# Nanobody mutations against a Nocardia FHA domain-containing protein

Target, an FHA domain-containing protein from Nocardia: MRKGDAMAIGTFSYTDADGNGRVLTDPIDTIAYNVQLWMDAEVVNHTDTTAWLHEAEDGDGCSRPLAPGDRIQLGDLVSSVVFG

Starting nanobody, numbered sequentially: QVQLVESGGGVVQTGDSLMLSCTVSGHISSINAVGWFRQTPRKQREFVAAILTVTDEEIYGNSVKGRFTVSRDNAKNMVYLRMNSLKPEDTAVYFCAVVLDRDFNVGKPSDYNYWGQGTQVTVSS

Predicted complex (target, then binder):
Amino acid sequence: MRKGDAMAIGTFSYTDADGNGRVLTDPIDTIAYNVQLWMDAEVVNHTDTTAWLHEAEDGDGCSRPLAPGDRIQLGDLVSSVVFG
Amino acid sequence: QVQLVESGGGVVQTGDSLMLSCTVSGHISSINAVGWFRQTPRKQREFVAAILTVTDEEIYGNSVKGRFTVSRDNAKNMVYLRMNSLKPEDTAVYFCAVVLDRDFNVGKPSDYNYWGQGTQVTVSS
């Protein structure tokens, strides 16, 4: 399997800073998806791959995992998501 | 190209149920979500519900959560909106629409690539 060609199969959904639901479908592994997740945002990982929730954009800063099938209501700011 | 046709609208009483159908045809393999929106003359289009085609996840607007159910029949390329406990404020033209992009805002009409013509639902007091 070539790096950068792999995808997390499924959907990753979240509530953005404006209160709108967002969906990432079959996101590409290792790509940073810049998001605006506020405190109390619900995040759902319905993909087959761990989603790493980063405090800074572009996959920077500290991160924490959200396992496949898990959901969480956030208590702090998340600025990007990387799968894999 | 995708074509969408809504049906099932009509006039009902407060507390009644109604089911809307959306027939989806054309190049349907690239659809990532089918959404329902509604519009009254005085307001912008309001997100009602959506179903994600990859996972069958159902997403609902706050005003209809618990009362409406979105579902689909892949064999018939149909998407349904079952509306229970209808209220006068549910009166609107209901549209189905599809998203082709993999990264989208489920509640934002401009992210939907193709739209049906709409079907009128009127709920009397």

All structures and binding outcomes here are computed predictions, not measurements.

## CDR3 and the target strand

The first mutant combines Val99→Thr, Arg102→Tyr and Phe104→Tyr in the binder. Val99 has no stable contact, Arg102 hydrogen-bonds to target Thr25 and forms a salt bridge with Asp26, and Phe104 pairs backbones with Val23. The predicted effect is favorable, and this mutant becomes the reference. Both tyrosines keep the backbone bonds, and Tyr102 trades the salt bridge for packing against target Arg2. Binder Thr55 and Glu57 lose hydrogen bonds to target Thr11 and Ser13, so the contacts do not readily explain the gain.

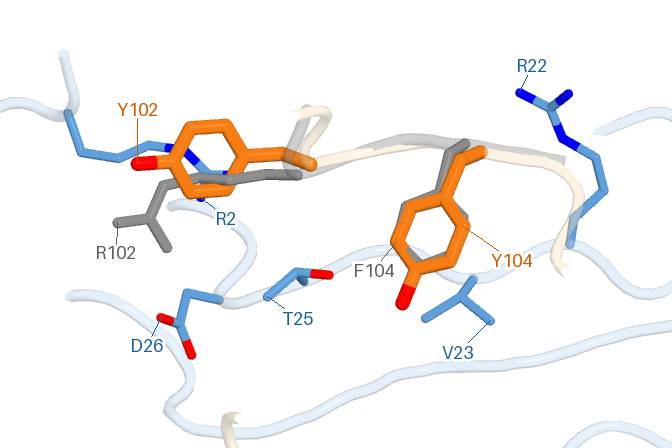
Arg102→Tyr and Phe104→Tyr near target Arg2, Val23, Thr25 and Asp26, with old side chains gray, new ones orange and target residues blue. Only one of the repeated predictions is pictured each time, with dashes for its possible hydrogen bonds; some don't hold up in repeat predictions, and the text doesn't count them.

Val54→Thr, Tyr102→Arg and Asp103→Glu alter residues touching target Gly10 and Thr25, Arg2 and Thr25, and Arg22 and Leu24, respectively. The outcome is strong predicted destabilization, with no reliable binding mode. Glutamate preserves the charge at 103 but may be too long, although it is not tested alone.

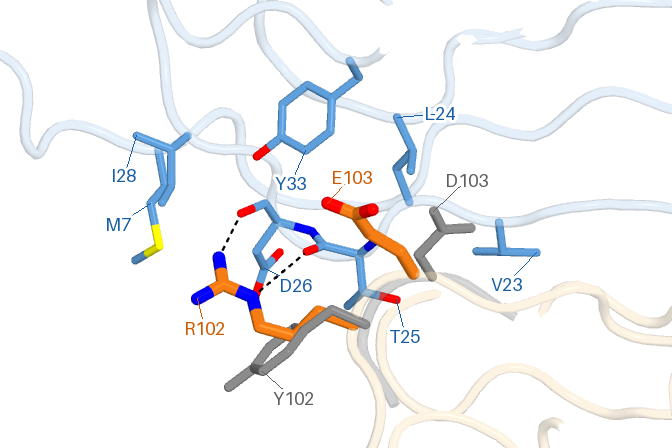
Tyr102→Arg and Asp103→Glu near target Leu24, Thr25 and Asp26.

Asp103→Arg reverses the charge of a residue that forms a salt bridge with target Arg22 and rests on Leu24. This mutant is dropped, as it is predicted to bind far worse. It cannot be placed with confidence, plausibly because the two arginines repel.

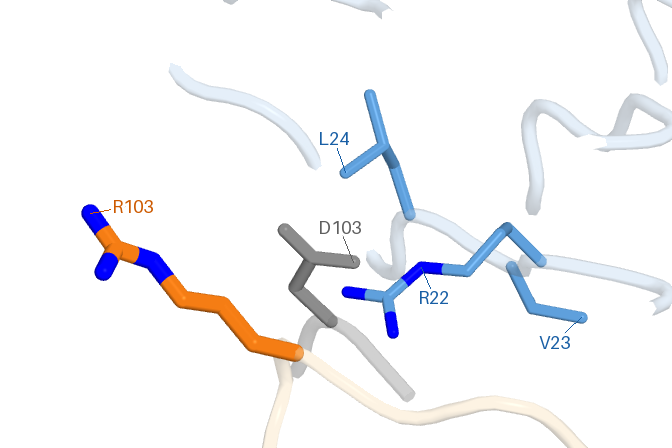
Asp103→Arg near target Arg22 and Leu24, overlaid on the reference pose.

Tyr104→Gly removes the ring lying against target Val23. The result is a much looser predicted binder than the reference, without a dependable pose. Glycine can still form backbone bonds, so lost packing and added loop flexibility are the likely causes.

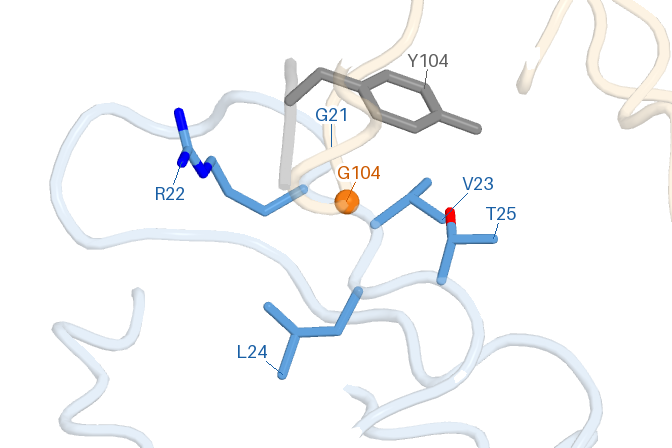
Tyr104→Gly near target Val23, overlaid on the reference pose.

Asn105→Ile replaces a polar residue touching target Asn20. The change is predicted to be favorable and is carried into the reference. Ile105 packs against both Asn20 and Arg22, while binder Glu57 stops packing on target His46. Isoleucine favors extended backbones and can cover the aliphatic part of arginine, either of which may help.

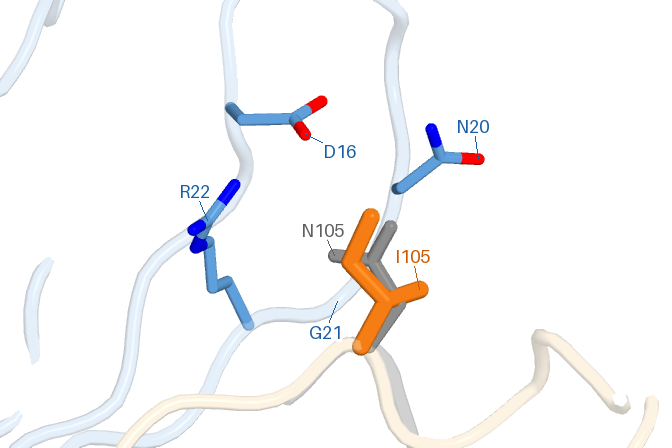
Asn105→Ile near target Asn20 and Arg22.

## CDR2 together with CDR3

Val54→Asn and Thr55→Asn change the CDR2 residues over target Gly10 and Thr11, while Tyr104→Leu changes the contact with Val23. Together they sharply destabilize the modelled complex. No clear pose emerges, and the effect of the polar amides cannot be separated from that of losing the ring.

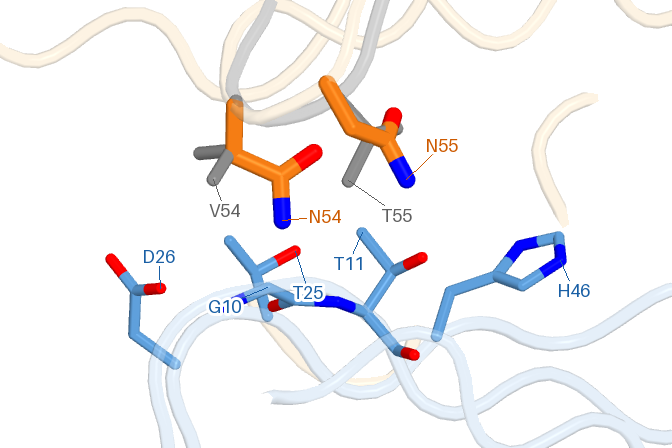
Val54→Asn and Thr55→Asn near target Gly10 and Thr11, overlaid on the reference pose.

Leu52→Ile and Tyr104→Ala affect two residues touching target Val23, and Asp103→Pro replaces the partner of Arg22. The mutant is set aside, with far weaker predicted binding and uncertain placement. Removing both the charge and the ring probably undermines CDR3, and proline may also distort its backbone.

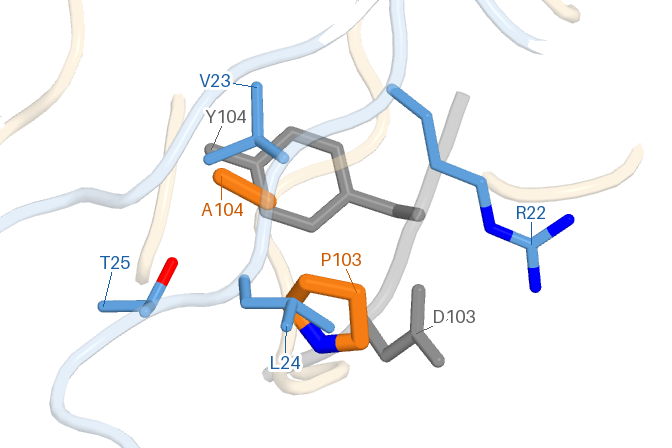
Asp103→Pro and Tyr104→Ala near target Arg22 and Val23, overlaid on the reference pose.

Next come Val54→Pro, Tyr102→Met and Asp103→Ser, at contacts with target Gly10, Thr25 and Arg22/Leu24, respectively. The resulting binder is predicted to be looser than the reference. Pro54 shifts to Thr11, Met102 holds Thr25 and reaches Asp26, and Ser103 only grazes Val23 and Leu24. The missing salt bridge is a plausible cause.

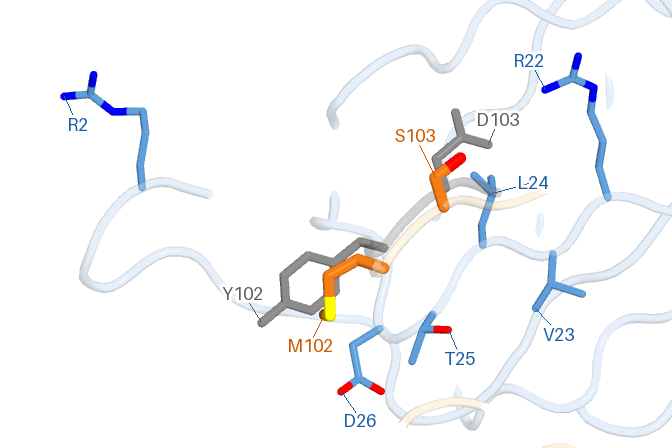
Tyr102→Met and Asp103→Ser near target Arg22, Leu24, Thr25 and Asp26.

Leu52→Pro and Tyr104→Met alter the packing on target Val23, and Tyr102→Phe removes a hydroxyl from the residue on Thr25. The prediction is highly unfavorable, with no trustworthy complex. Proline may disturb the strand leading into CDR2, or methionine may substitute poorly for a flat ring.

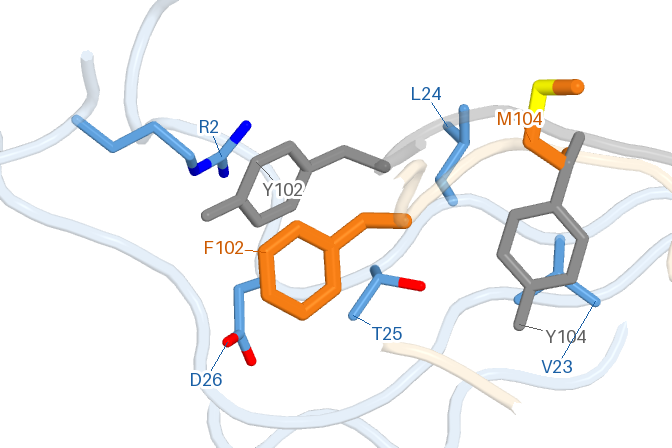
Tyr102→Phe and Tyr104→Met near target Val23 and Thr25, overlaid on the reference pose.

Tyr104→Arg exchanges the ring on target Val23 for a long, charged side chain. This greatly destabilizes the predicted complex and leaves its geometry unresolved. Along with the glycine mutant, it suggests that length cannot replace aromatic packing here.

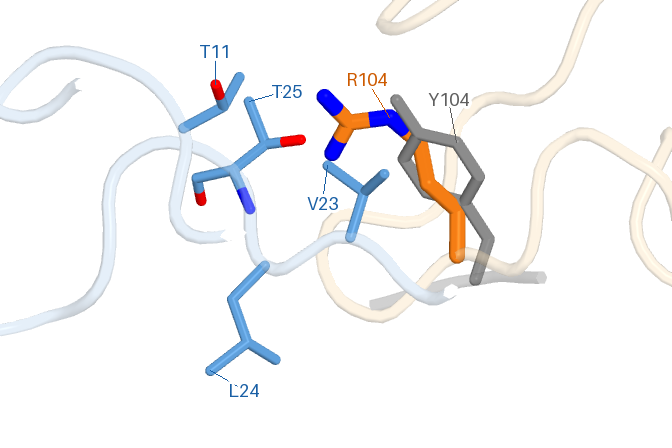
Tyr104→Arg near target Thr11 and Val23, overlaid on the reference pose.

Leu52→Ala, Val54→Ala and Thr55→Ser shorten the CDR2 residues touching target Val23, Gly10 and Gly10/Thr11, respectively. The mutant is predicted to bind far better and becomes the reference. Ala52 only brushes Thr11, Ala54 stays on Gly10, and Ser55 adds packing on His46 and a hydrogen bond to Thr11. Binder Glu57 regains its bond to target Ser13 and packs against His46 instead of hydrogen-bonding to it. Smaller side chains may let the loop sit closer, though no single mutation can be credited.

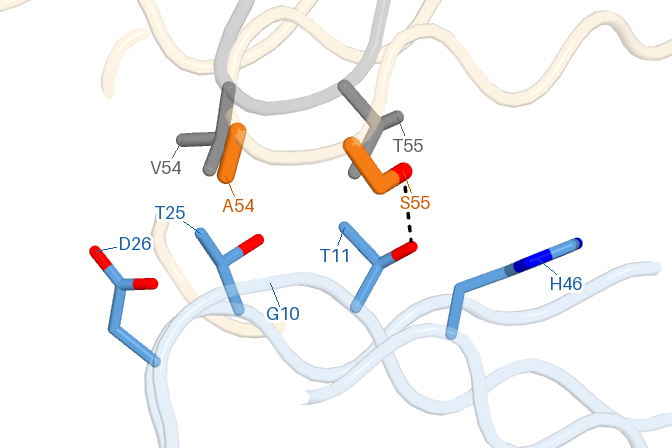
Thr55→Ser and Val54→Ala near target Gly10, Thr11 and His46.

Ala54→Thr, Tyr104→Phe and Ile105→Asn change contacts with target Gly10, Val23 and Asn20/Arg22, respectively. This gives a much looser predicted binder. Thr54 moves to Thr25, Phe104 keeps its contacts, and Asn105 loses Arg22. Undoing the earlier gain at 105 probably contributes, as may the added bulk at 54.

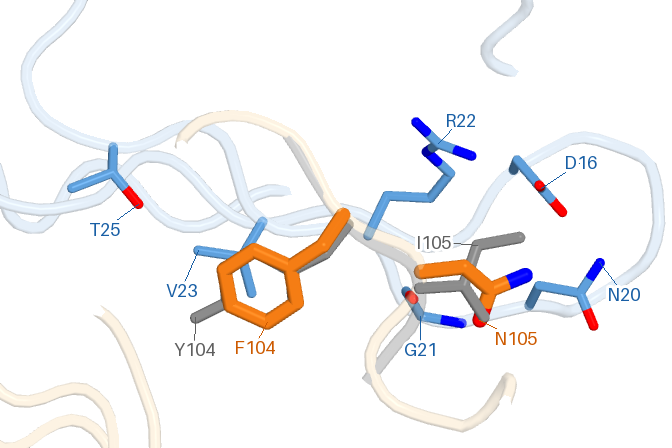
Tyr104→Phe and Ile105→Asn near target Asn20, Arg22 and Val23.

## The rim and the core contacts

Asp101→Arg reverses a charge that only skims target Thr25. There is essentially no predicted effect, and the reference stands. Arg101 is equally marginal, which suggests that this side chain lies outside the working interface.

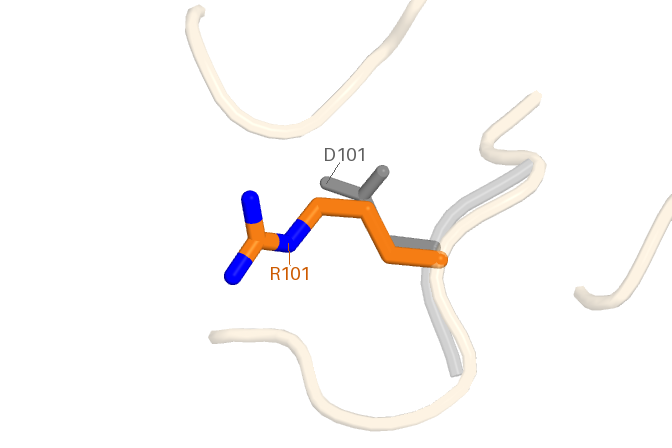
Asp101→Arg, with no target residue close enough to show.

Asn32→Tyr enlarges a CDR1 residue on target Thr25, Ala54→Thr enlarges the one on Gly10, and Ile59→Gly removes a faint contact with Val23. The computed complex is severely destabilized and has no well-defined pose. Crowding is possible, as with the earlier Thr54 mutants, but that mutation never occurs alone.

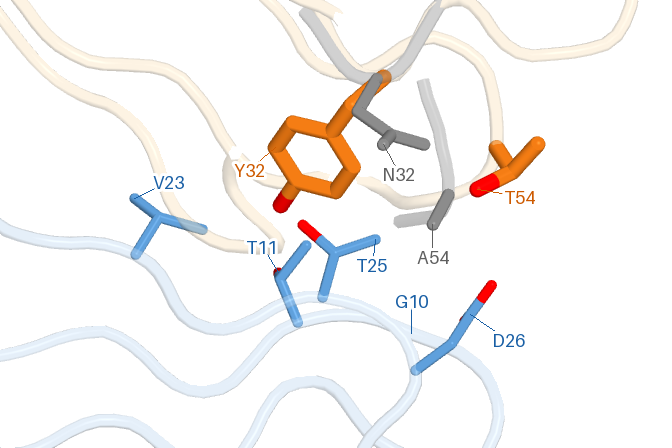
Ala54→Thr and Asn32→Tyr near target Gly10 and Thr25, overlaid on the reference pose.

Ser55→Arg replaces the hydrogen-bond partner of target Thr11, Ile105→Val trims the residue on Asn20 and Arg22, and Val106→Phe enlarges the one paired with Gly21. Predicted binding is far worse, so the mutant is discarded. Val105 and Phe106 keep their contacts, with Phe106 also reaching Val23. Arg55 leaves Thr11 and bonds to the target's His46 backbone, while binder Glu57 swaps its bond to Ser13 for one to His46. This disruption around CDR2 may explain the loss.

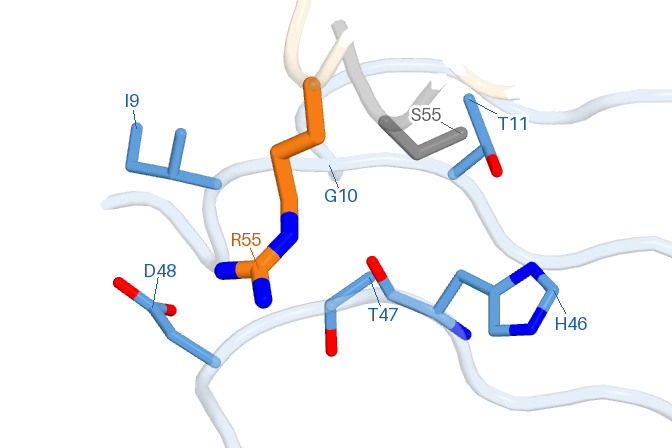
Ser55→Arg near target Gly10, Thr11 and His46.

Ile59→Tyr, at the edge of target Val23, accompanies Tyr102→Phe on Thr25 and Tyr104→Trp on Val23. The result is predicted to be a far looser binder than the reference. The CDR3 contacts persist and Tyr59 packs on Val23, but binder Glu57 exchanges its bonds to target Thr11 and Ser13 for one to His46. Two larger rings beside Val23 may displace CDR2.

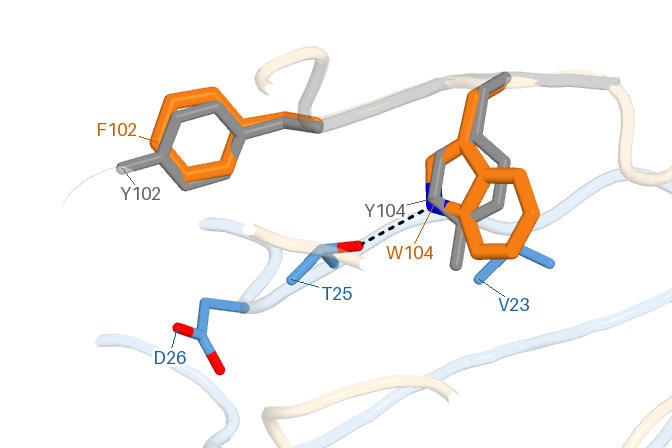
Tyr102→Phe and Tyr104→Trp near target Val23 and Thr25.

Ser55→Leu, Tyr104→Met and Val106→Tyr replace partners of target Thr11, Val23 and Gly21, respectively. The combination is strongly unfavorable in the prediction and yields no credible pose. Losing the hydroxyl at 55 and the ring at 104 could each contribute.

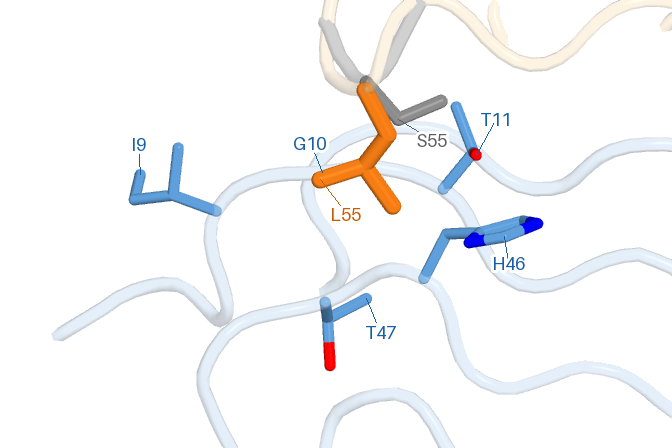
Ser55→Leu near target Gly10, Thr11 and His46, overlaid on the reference pose.

Ser30→Asp adds a charge at a CDR1 position with no lasting target contact. It leaves the predicted complex about as stable as before and is not retained. Asp30 also stays clear of the target, which probably explains the tolerance.

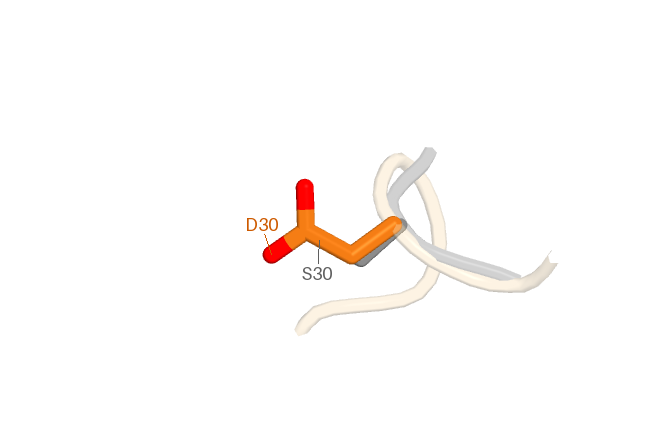
Ser30→Asp, with no target residue close enough to show.

Ile59→Met alters a slight contact with target Val23, Tyr102→Trp enlarges the ring on Thr25, and Tyr104→Ala removes the ring on Val23. This mutant is dropped, with much worse predicted binding and no convincing placement. The result matches every other mutant lacking an aromatic residue at 104.

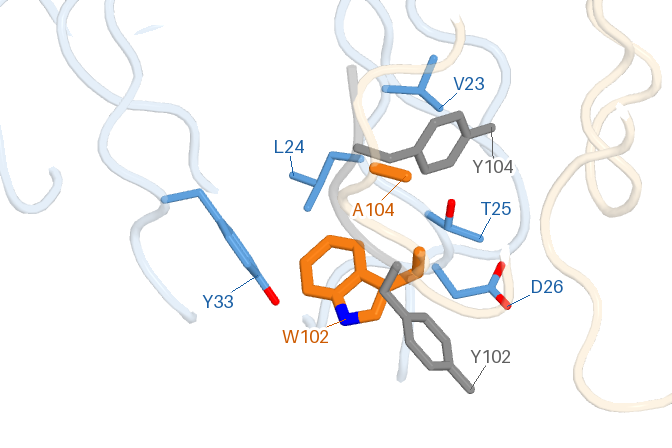
Tyr102→Trp and Tyr104→Ala near target Val23 and Thr25, overlaid on the reference pose.

## The resulting interface

The best design carries Leu52→Ala, Val54→Ala, Thr55→Ser, Val99→Thr, Arg102→Tyr, Phe104→Tyr and Asn105→Ile. It is predicted to bind far better than the starting nanobody, with moderate confidence in the modelled interface.

Final sequence: QVQLVESGGGVVQTGDSLMLSCTVSGHISSINAVGWFRQTPRKQREFVAAIATASDEEIYGNSVKGRFTVSRDNAKNMVYLRMNSLKPEDTAVYFCAVTLDYDYIVGKPSDYNYWGQGTQVTVSS

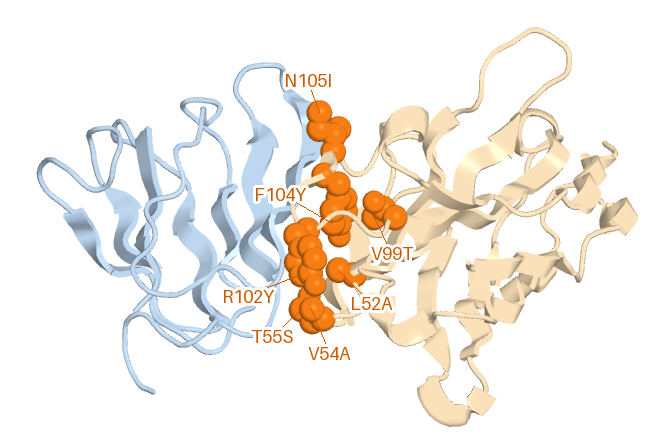
The final complex, with the target pale blue, the binder pale orange and side chains that differ from the start as orange spheres.

The predictions favor a CDR3 that runs along the target strand, with binder positions 102, 104 and 106 pairing backbones with target Thr25, Val23 and Gly21. The preferred side chains are aspartate at 103 for target Arg22, an aromatic ring at 104 for Val23, and isoleucine at 105 against Asn20 and Arg22. Tyrosine at 102 and 104 and valine at 106 complete the best loop, although these choices are not isolated from their closest alternatives.

In CDR2, the predictions favor small residues at 52, 54 and 55 as a group, facing target Gly10 and Thr11. Binder Ser55 hydrogen-bonds to Thr11, and Glu57 to Thr11 and Ser13. Charge changes at binder positions 30 and 101 make little difference. The changes to avoid are a positive charge at 103, loss of the ring at 104 and, on evidence from combined mutations only, added bulk at 54 or 55.